The target is an RNA-binding S4 domain-containing protein from Candidatus Kaiserbacteria.

Target sequence: MEFPLRINKYLAETGISTRRGADVLIAKGIVFVNGKKATIGQMVAKTDNVEVRTSKQAAPTEYTYIAYHKPAGELTFGGSEETERDLLMRLEKEYKVTGLTPVGRLEKANAGLILLTNDGRVTRKLFAAEAEFDREYLVTVDKRMFGAVYAQLERGMKIEREKTKPAKVERIDSKTFRFTIQEGKKHQVKRMLAACGYQIMKLVRLRVATVSLGKMKPGQFRVLKGAELTEFLEALSIK

Starting nanobody, numbered sequentially along the chain: QVQLVESGGGLVQPGRSLRLSCAASGYTVRFGELAWYRQAPGKQRELVASIVPYDYTKYADSVKGRFTISRDNGKNTVYLQMNSLKPEDTAVYYCNVDADEYWGQGTQVTVSS

A model of the two together, with the target as the first chain:
């Protein structure tokens, strides 16, 4: 890539957008060069810092943090279903913000806590340091659990040649338990249970870091405020 | 319904480059974690690279510095730029929506002299 070049070409060659898509982003005022809003047709030098600030286009410029109870059977806001897209659009309109995106992942079949935010620092911390933060699940399995299996889940086991960290199990009934882990390997809860000979019948994420699902029913959401928000950001070392 | 279509694979000599594409429909790549996996014959499918909102990425140690995952939200497409290819990179490469069992059909990459 030869510099200097037009910013829309830069965004296209770095894979951020098409050239036409880049002009749309620039027109929205969310592309910045060295901290200053980019203009259509602007030239970019090799040493320039080009940034797309989807989370910083909200007016006022305050960040928003939302806990959402994702229903089972729905994609994590990635599907083409009008209902999922409409909910995200309604939330952005209601709170007068842009750039809300889901943080973390849940399988379509699973339910529970998804965080939404326009603060990319949260996404970065939870993605980059995945194993440093608790994730708590309500797990229902296909057959009766026994003490030896609970003990094995707590001690850990090898997955992808690495032993999982010690975990916590709180028994609920013969087939249901709360499971708290600090691992972020793909499908880790499912894989741990499969290694013990169990199939998961229902999985609900109850908590990420300090944020709990609480009493939210599927499809409900709440905005993180006050002490809950402060504790969450402090746990992530975000000022 | 989610569909993921990989393309860009082929036969190349060691040290050469390929760019894989994953076109998504029924899924909005901007909101999700998408990944490239690969599977060599007789081996388990392994994570190669993943990307989340705000373009944060992770890579397998074996490909760091050689491979780059990226996405074009306007084209709803995820890419894998593979540089300095080695025979050990020979595999079928799959695109995946991270938390779900949606996979593409795969594209073959063969690195051989």
């Amino acid at each position: 890539m030869e510099f200097p070049l037009r910013i829309n070409k830069y965004l296209a060659e770095t894979g951020i957008s098409t050239r036409r898509g880049a002009d749309v982003l620039i027109a929205k005022g969310i592309v910045f060069v060295n901290g200053k809003k980019a203009t259509i047709g602007q030239m970019v030098a090799k040493t320039d810092n080009v940034e797309v600030r989807t989370s910083k286009q909200a007016a006022p410029t305050e960040y928003t943090y939302i806990a959402y109870h994702k229903p089972a059977g729905e994609l994590t806001f990635g599907g083409s279903e009008e209902t999922e897209r409409d909910l995200l659009m309604r939330l952005e309109k209601e709170y007068k913000v842009t750039g809300l995106t889901p943080v973390g992942r849940l399988e379509k079949a699973n339910a529970g806590l998804i965080l939404l935010t326009n603060d990319g620092r949260v996404t970065r911390k939870l993605f980059a340091a995945e194993a440093e933060f608790d994730r708590e699940y309500l797990v229902t399995v296909d057959k009766r659990m026994f003490g030896a299996v609970y003990a094995q889940l707590e001690r850990g086991m090898k997955i992808e040649r690495e032993k999982t960290k010690p975990a916590k199990v709180e028994r609920i009934d013969s087939k249901t338990f709360r499971f708290t882990i600090q691992e972020g390997k793909k499908h880790q809860v499912k894989r741990m249970l499969a290694a013990c000979g169990y199939q998961i019948m229902k999985l609900v994420r109850l908590r990420v870091a300090t944020v709990s699902l609480g009493k939210m029913k599927p499809g409900q959401f709440r905005v993180l405020k006050g002490a809950e928000l402060t504790e969450f950001l402090e746990a992530l070392s975000i000022k | 319904q989610v569909q993921l279509v990989e393309s860009g694979g082929g036969l190349v000599q060691p040290g050469r480059s390929l760019r894989l594409s994953c076109a998504a429909s029924g899924y909005t790549v901007r909101f999700g974690e998408l990944a490239w996996y690969r599977q060599a014959p007789g081996k388990q499918r392994e994570l190669v690279a993943s990307i989340v909102p705000y373009d944060y990425t992770k890579y397998a140690d074996s490909v760091k510095g050689r491979f780059t995952i990226s996405r074009d939200n306007g084209k709803n497409t995820v890419y894998l730029q593979m540089n300095s290819l080695k025979p050990e990179d020979t595999a079928v490469y799959y695109c995946n929506v991270d938390a779900d069992e949606y996979w593409g059909q795969g594209t073959q990459v063969t690195v051989s002299s």

All structures and binding effects here are computed predictions, not measurements.

The first variant takes the nanobody's proline 53 to glutamate and aspartate 98 to glutamate. Pro53, in CDR2, rests on the target's Thr101, while Asp98, in CDR3, forms a salt bridge with its Arg105. The pair is predicted to be strongly unfavorable for binding, and no reliable pose emerges. Replacing a rigid proline with a charge could unsettle the loop, or the longer acid could fit poorly. The starting design remains the parent.

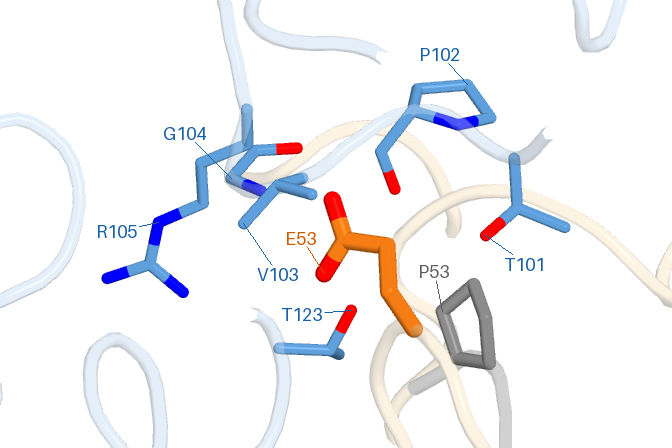
Proline 53 to glutamate, overlaid on the parent's pose near the target's Thr101 and Arg105, with the old side chain gray, the new one orange and target residues blue. These views use one predicted model apiece and draw its polar contacts as dashes; the description keeps to bonds found in a majority of the models.

Next come tyrosine 27 to arginine in CDR1 and tyrosine 56 to serine in CDR2. Tyr27 lies against the target's Gly78. Tyr56 covers its Gly120, Thr123, Arg124 and Phe127 and hydrogen-bonds to the Gly120 backbone. The modelled interface after these swaps is much less stable, with no convincing placement of the nanobody. Serine probably leaves that helical surface uncovered, though either swap could contribute.

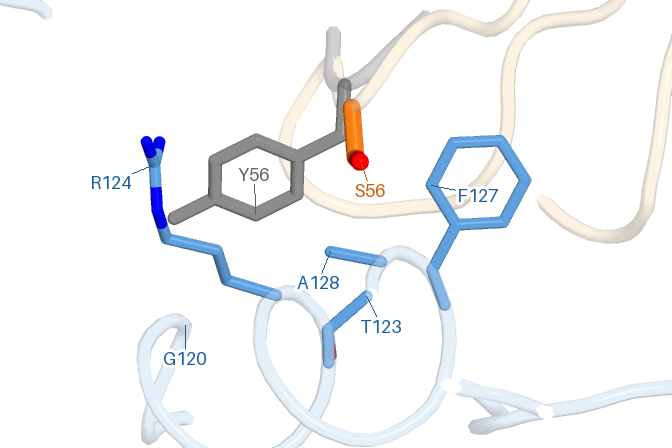
Tyrosine 56 to serine, overlaid on the parent's pose by the target's Thr123, Arg124 and Phe127.

Another variant combines tyrosine 54 to phenylalanine with tyrosine 56 to isoleucine. Tyr54, Tyr56's neighbor on the same helix, touches the target's Gly120 and Thr123 and hydrogen-bonds to the backbone at Gly99 and Asn118. Introduce both and you get a predicted improvement in binding, so this becomes the parent. The pose shifts, putting Phe54 against the target's Asn118, Asp119, Gly120 and Thr123, and Ile56 against Thr123 and Arg124. The hydroxyl hydrogen bonds are gone, which suggests that nonpolar fit matters more here, although neither swap can be credited alone.

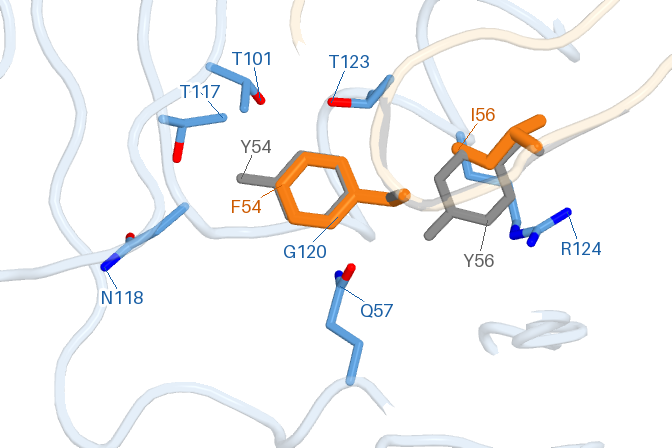
Tyrosine 54 to phenylalanine and tyrosine 56 to isoleucine, with the old binder overlaid on the new pose near the target's Asn118, Gly120, Thr123 and Arg124.

Tyrosine 102 to alanine removes a CDR3 ring that leans on the target's Leu75. Predicted binding holds, and the parent is kept. Ala102 has no lasting contact, while the nanobody's Phe31 gains a backbone hydrogen bond to the target's Arg105. The Leu75 contact looks dispensable.

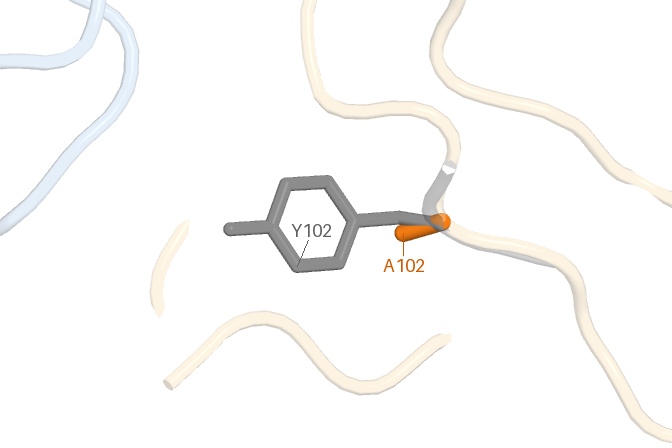
Tyrosine 102 to alanine, with the old binder overlaid on the new pose and no target residue near enough to draw.

Now take valine 52 to tyrosine together with alanine 99 to tyrosine. In the parent, Val52 touches the target's Phe127 and Ala99 its Lys186. Expected affinity falls far below the parent's. Tyr99 reaches the target's Arg105, Leu106, Glu107, Lys186 and His187, and the Phe31 backbone bond to Arg105 appears again. However, Tyr52 finds no steady partner, the nanobody's Pro53 leaves Thr101, and its Glu33 loses a salt bridge to Lys186. One or both rings may be too bulky to let the other loops seat.

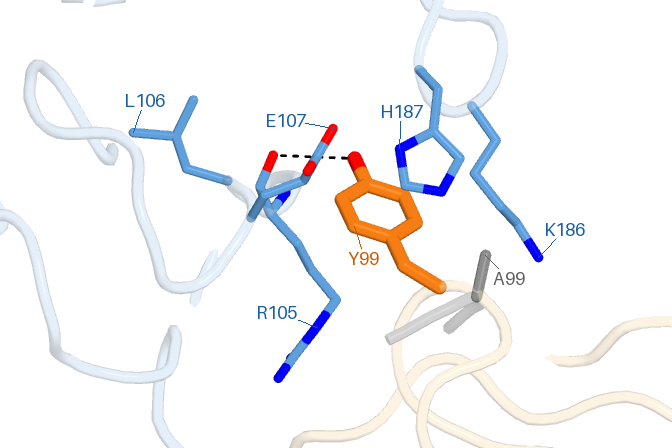
Alanine 99 to tyrosine beside the target's Arg105, Leu106, Glu107, Lys186 and His187.

Phenylalanine 54 to alanine strips away the ring lying on the target's Asn118, Asp119, Gly120 and Thr123. This is computed to be highly unfavorable for binding, and the nanobody has no dependable pose. With only one swap involved, the ring looks like an anchor. Glycine leaves the target's backbone accessible to a flat side chain, and a methyl group probably cannot cover it.

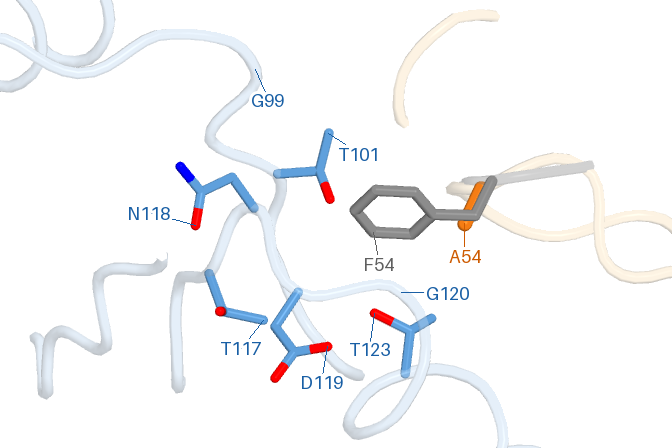
Phenylalanine 54 to alanine near the target's Asn118, Asp119, Gly120 and Thr123.

Tyrosine 27 to arginine returns, this time with phenylalanine 31 to valine. Tyr27 sits on the target's Gly78, and Phe31 nestles among its Phe77, Leu88, Thr101 and Pro102. The predicted interface is about as stable as before, and the parent stays. In a shifted pose, Val31 keeps only Pro102, while Arg27 forms a salt bridge with the target's Glu84. The nanobody's Thr28 trades its backbone bond to Gly78 for contact with Glu81, its Lys58 pairs with Glu130, and its Glu33 lets go of Lys186. Gains and losses plausibly cancel. Since Arg27 is tolerated here, Ser56 becomes the likelier culprit in the second variant.

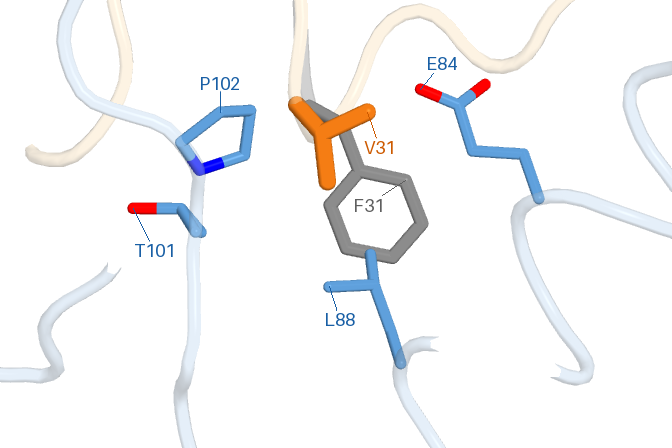
Phenylalanine 31 to valine, with the old binder overlaid on the new pose near the target's Leu88, Thr101 and Pro102.

Aspartate 98 to tryptophan replaces the acid paired with the target's Arg105 by a large aromatic. Make this swap and predicted binding improves, giving a new parent. The pose moves, and Trp98 lies against the target's Arg105 and Lys186. The nanobody's Asn96 gains a hydrogen bond to Lys186, and its Asp100 contacts Glu107 and bonds to the Lys108 backbone, although Glu33 loses its Lys186 salt bridge. Arginine and lysine have long hydrocarbon stems, and covering them with an indole may be worth more than an exposed charge pair.

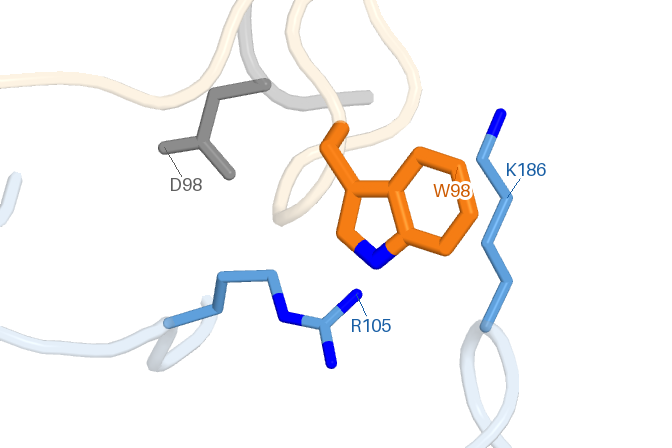
Aspartate 98 to tryptophan with the target's Arg105 and Lys186.

The following variant pairs phenylalanine 54 to proline with aspartate 100 to glycine. Phe54 covers the target's stretch from Asn118 to Thr123, and Asp100 holds its Glu107 and Lys108. Modelled binding worsens sharply, without a credible pose. Given the alanine result, losing the ring could be enough to explain this, though glycine may also loosen CDR3.

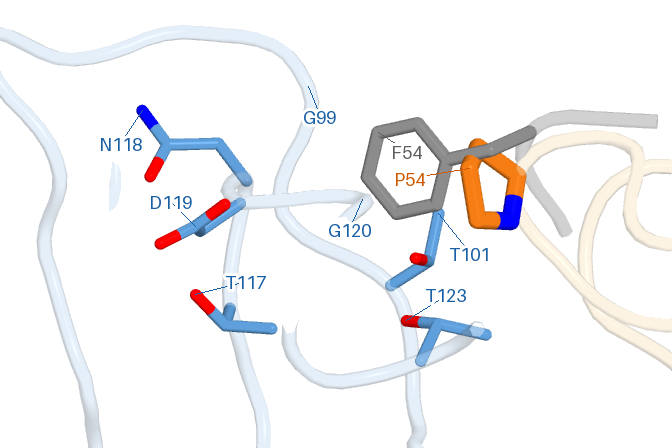
Phenylalanine 54 to proline, overlaid on the parent's pose by the target's Asn118, Gly120 and Thr123.

Glutamate 101 to aspartate shortens a CDR3 acid that forms a salt bridge with the target's Lys186 and both touches and hydrogen-bonds to His187. Expected affinity shows no real departure from the parent, which is retained. Asp101 keeps the salt bridge and the His187 contact but drops the hydrogen bond, so that bond seems to add little.

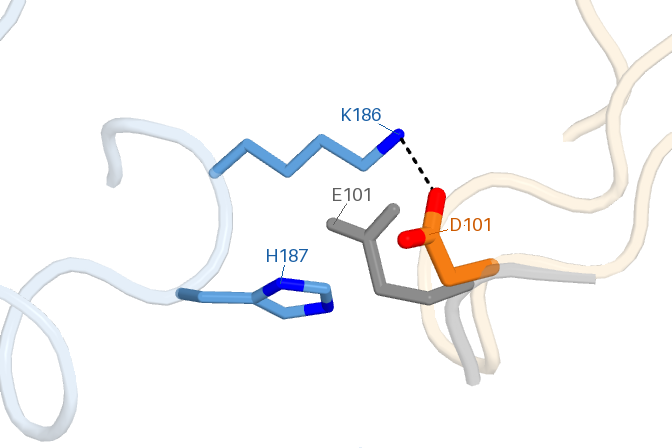
Glutamate 101 to aspartate beside the target's Lys186 and His187.

Then glutamate 101 to aspartate is combined with phenylalanine 54 to serine, altering both the Lys186 partner and the ring over the target's Gly120. The combination is predicted to be very unfavorable for binding. The pose shifts, with Asp101 behaving as before and Ser54 touching only Thr123. Because Asp101 alone is neutral, the lost ring is the probable cause.

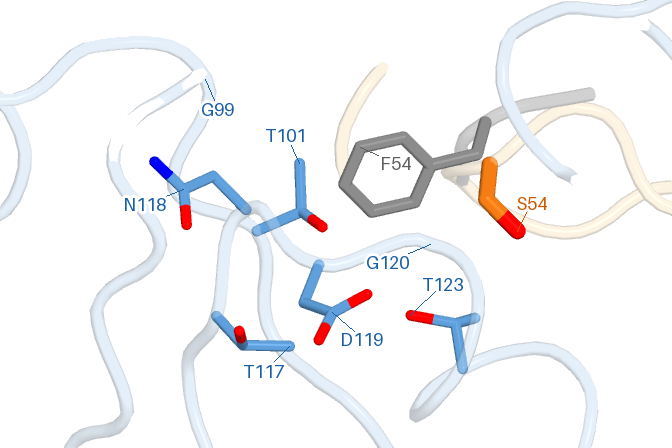
Phenylalanine 54 to serine near the target's Asn118, Asp119, Gly120 and Thr123.

Glutamate 33 to asparagine comes with isoleucine 56 to serine. Glu33, in CDR1, forms a salt bridge with the target's Arg105, and Ile56 now lies across its Thr123, Arg124 and Phe127. The computed interface is far less stable, and no trustworthy pose is found. Both a charge pair and a hydrophobic contact are removed, so the blame cannot be divided, but the result echoes the earlier Ser56 variant.

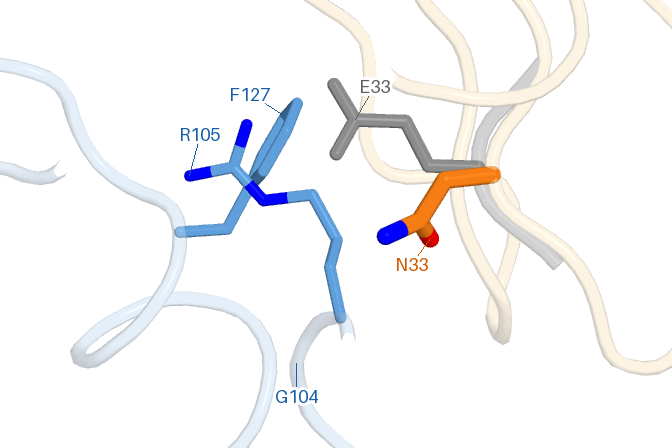
Glutamate 33 to asparagine, overlaid on the parent's pose near the target's Arg105 and Phe127.

Tyrosine 27 to methionine puts a flexible chain in place of the ring on the target's Gly78. What you get is a predicted decline in binding. Met27 only grazes Gly78 and the pose shifts, with the nanobody's Trp98 leaving Lys186 and its Asp100 losing Glu107 and the Lys108 backbone bond. The ring may help position the whole nanobody, and methionine, unlike arginine, offers no salt bridge in compensation.

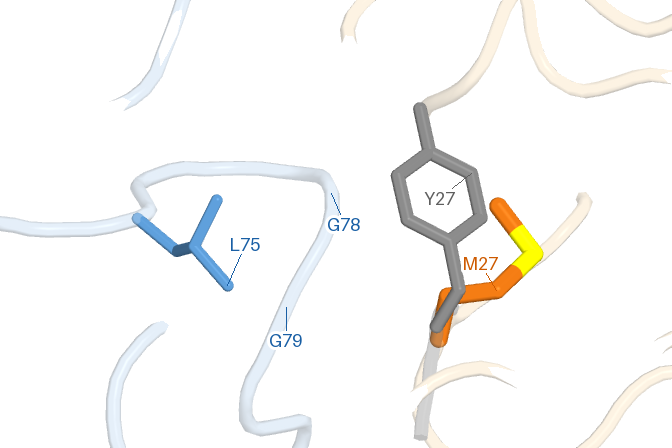
Tyrosine 27 to methionine by the target's Leu75, Gly78 and Gly79.

Consider phenylalanine 31 to leucine with serine 50 to arginine. Phe31 occupies the target's patch around Phe77, Leu88, Thr101 and Pro102, while Ser50, in CDR2, scarcely reaches Phe127. Predicted binding improves, and this variant becomes the parent. Leu31 keeps Phe77 and Leu88 and makes a backbone hydrogen bond to Arg105, while Arg50 lies on Phe127 and forms a salt bridge with Glu130. The nanobody's Tyr27 also bonds to Arg105, though its Asp100 no longer presses against Lys108 and its Glu101 loses the Lys186 salt bridge. Arginine's length and charge plausibly suit an aromatic next to an acid, but leucine may share the credit.

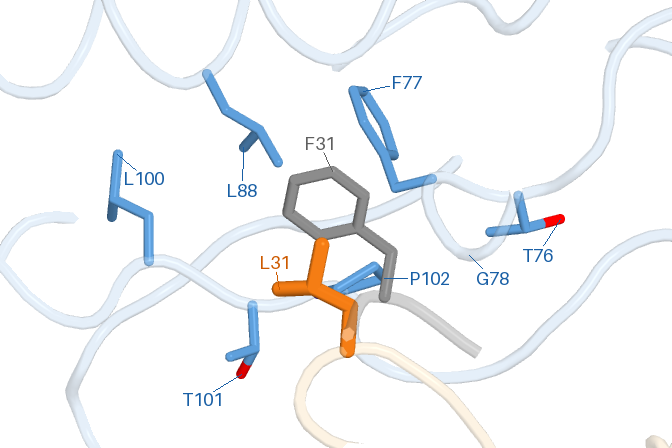
Phenylalanine 31 to leucine among the target's Phe77, Leu88, Thr101 and Pro102.

Leucine 31 to tyrosine and isoleucine 56 to arginine change the residues on the target's Phe77 and Leu88 and on its Thr123, Arg124 and Phe127, respectively. Modelled affinity drops far below the parent's, with no reliable pose. A hydroxyl may sit badly in the hydrophobic patch, and Arg56 would bring a positive charge beside the target's Arg124. Either could be responsible.

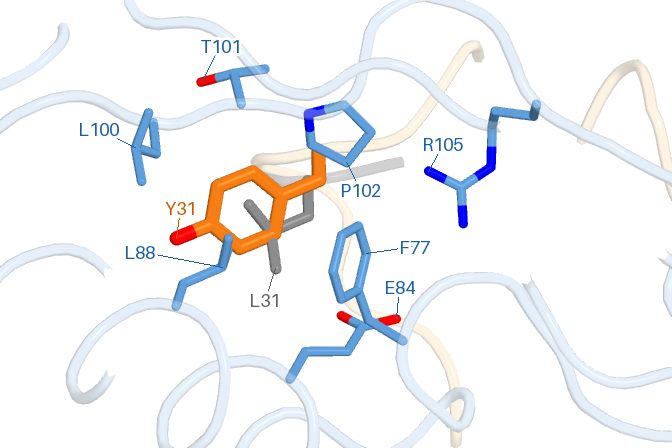
Leucine 31 to tyrosine near the target's Phe77, Leu88 and Pro102.

The best design overall carries Leu31, Arg50, Phe54, Ile56 and Trp98. It has a confidently modelled interface and is predicted to bind far better than the start.

Final sequence: QVQLVESGGGLVQPGRSLRLSCAASGYTVRLGELAWYRQAPGKQRELVARIVPFDITKYADSVKGRFTISRDNGKNTVYLQMNSLKPEDTAVYYCNVWADEYWGQGTQVTVSS

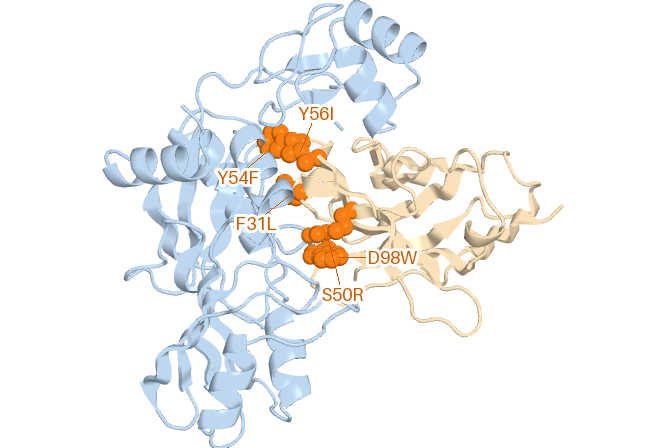
The whole final complex, with the target pale blue, the nanobody pale orange and side chains that differ from the start as orange spheres.

The predictions favor, most clearly, an aromatic ring at nanobody position 54, covering the target's Asn118 to Gly120 and Thr123. Alongside it they favor a hydrophobic residue at 56 on Thr123, Arg124 and Phe127, and tryptophan at 98 against Lys186. Leucine at 31 suits the target's Phe77 and Leu88, and arginine at 50 suits Phe127 and Glu130, though those two are supported only as a pair. Tyrosine at 27 is preferred to methionine over Gly78, while 101 accepts either acid and 102 can lose its ring.

The main thing to avoid is a small residue at 54. From paired swaps only, the predictions also caution against serine or arginine at 56, tyrosine at 31, 52 or 99, and replacing the nanobody's Pro53 or Glu33.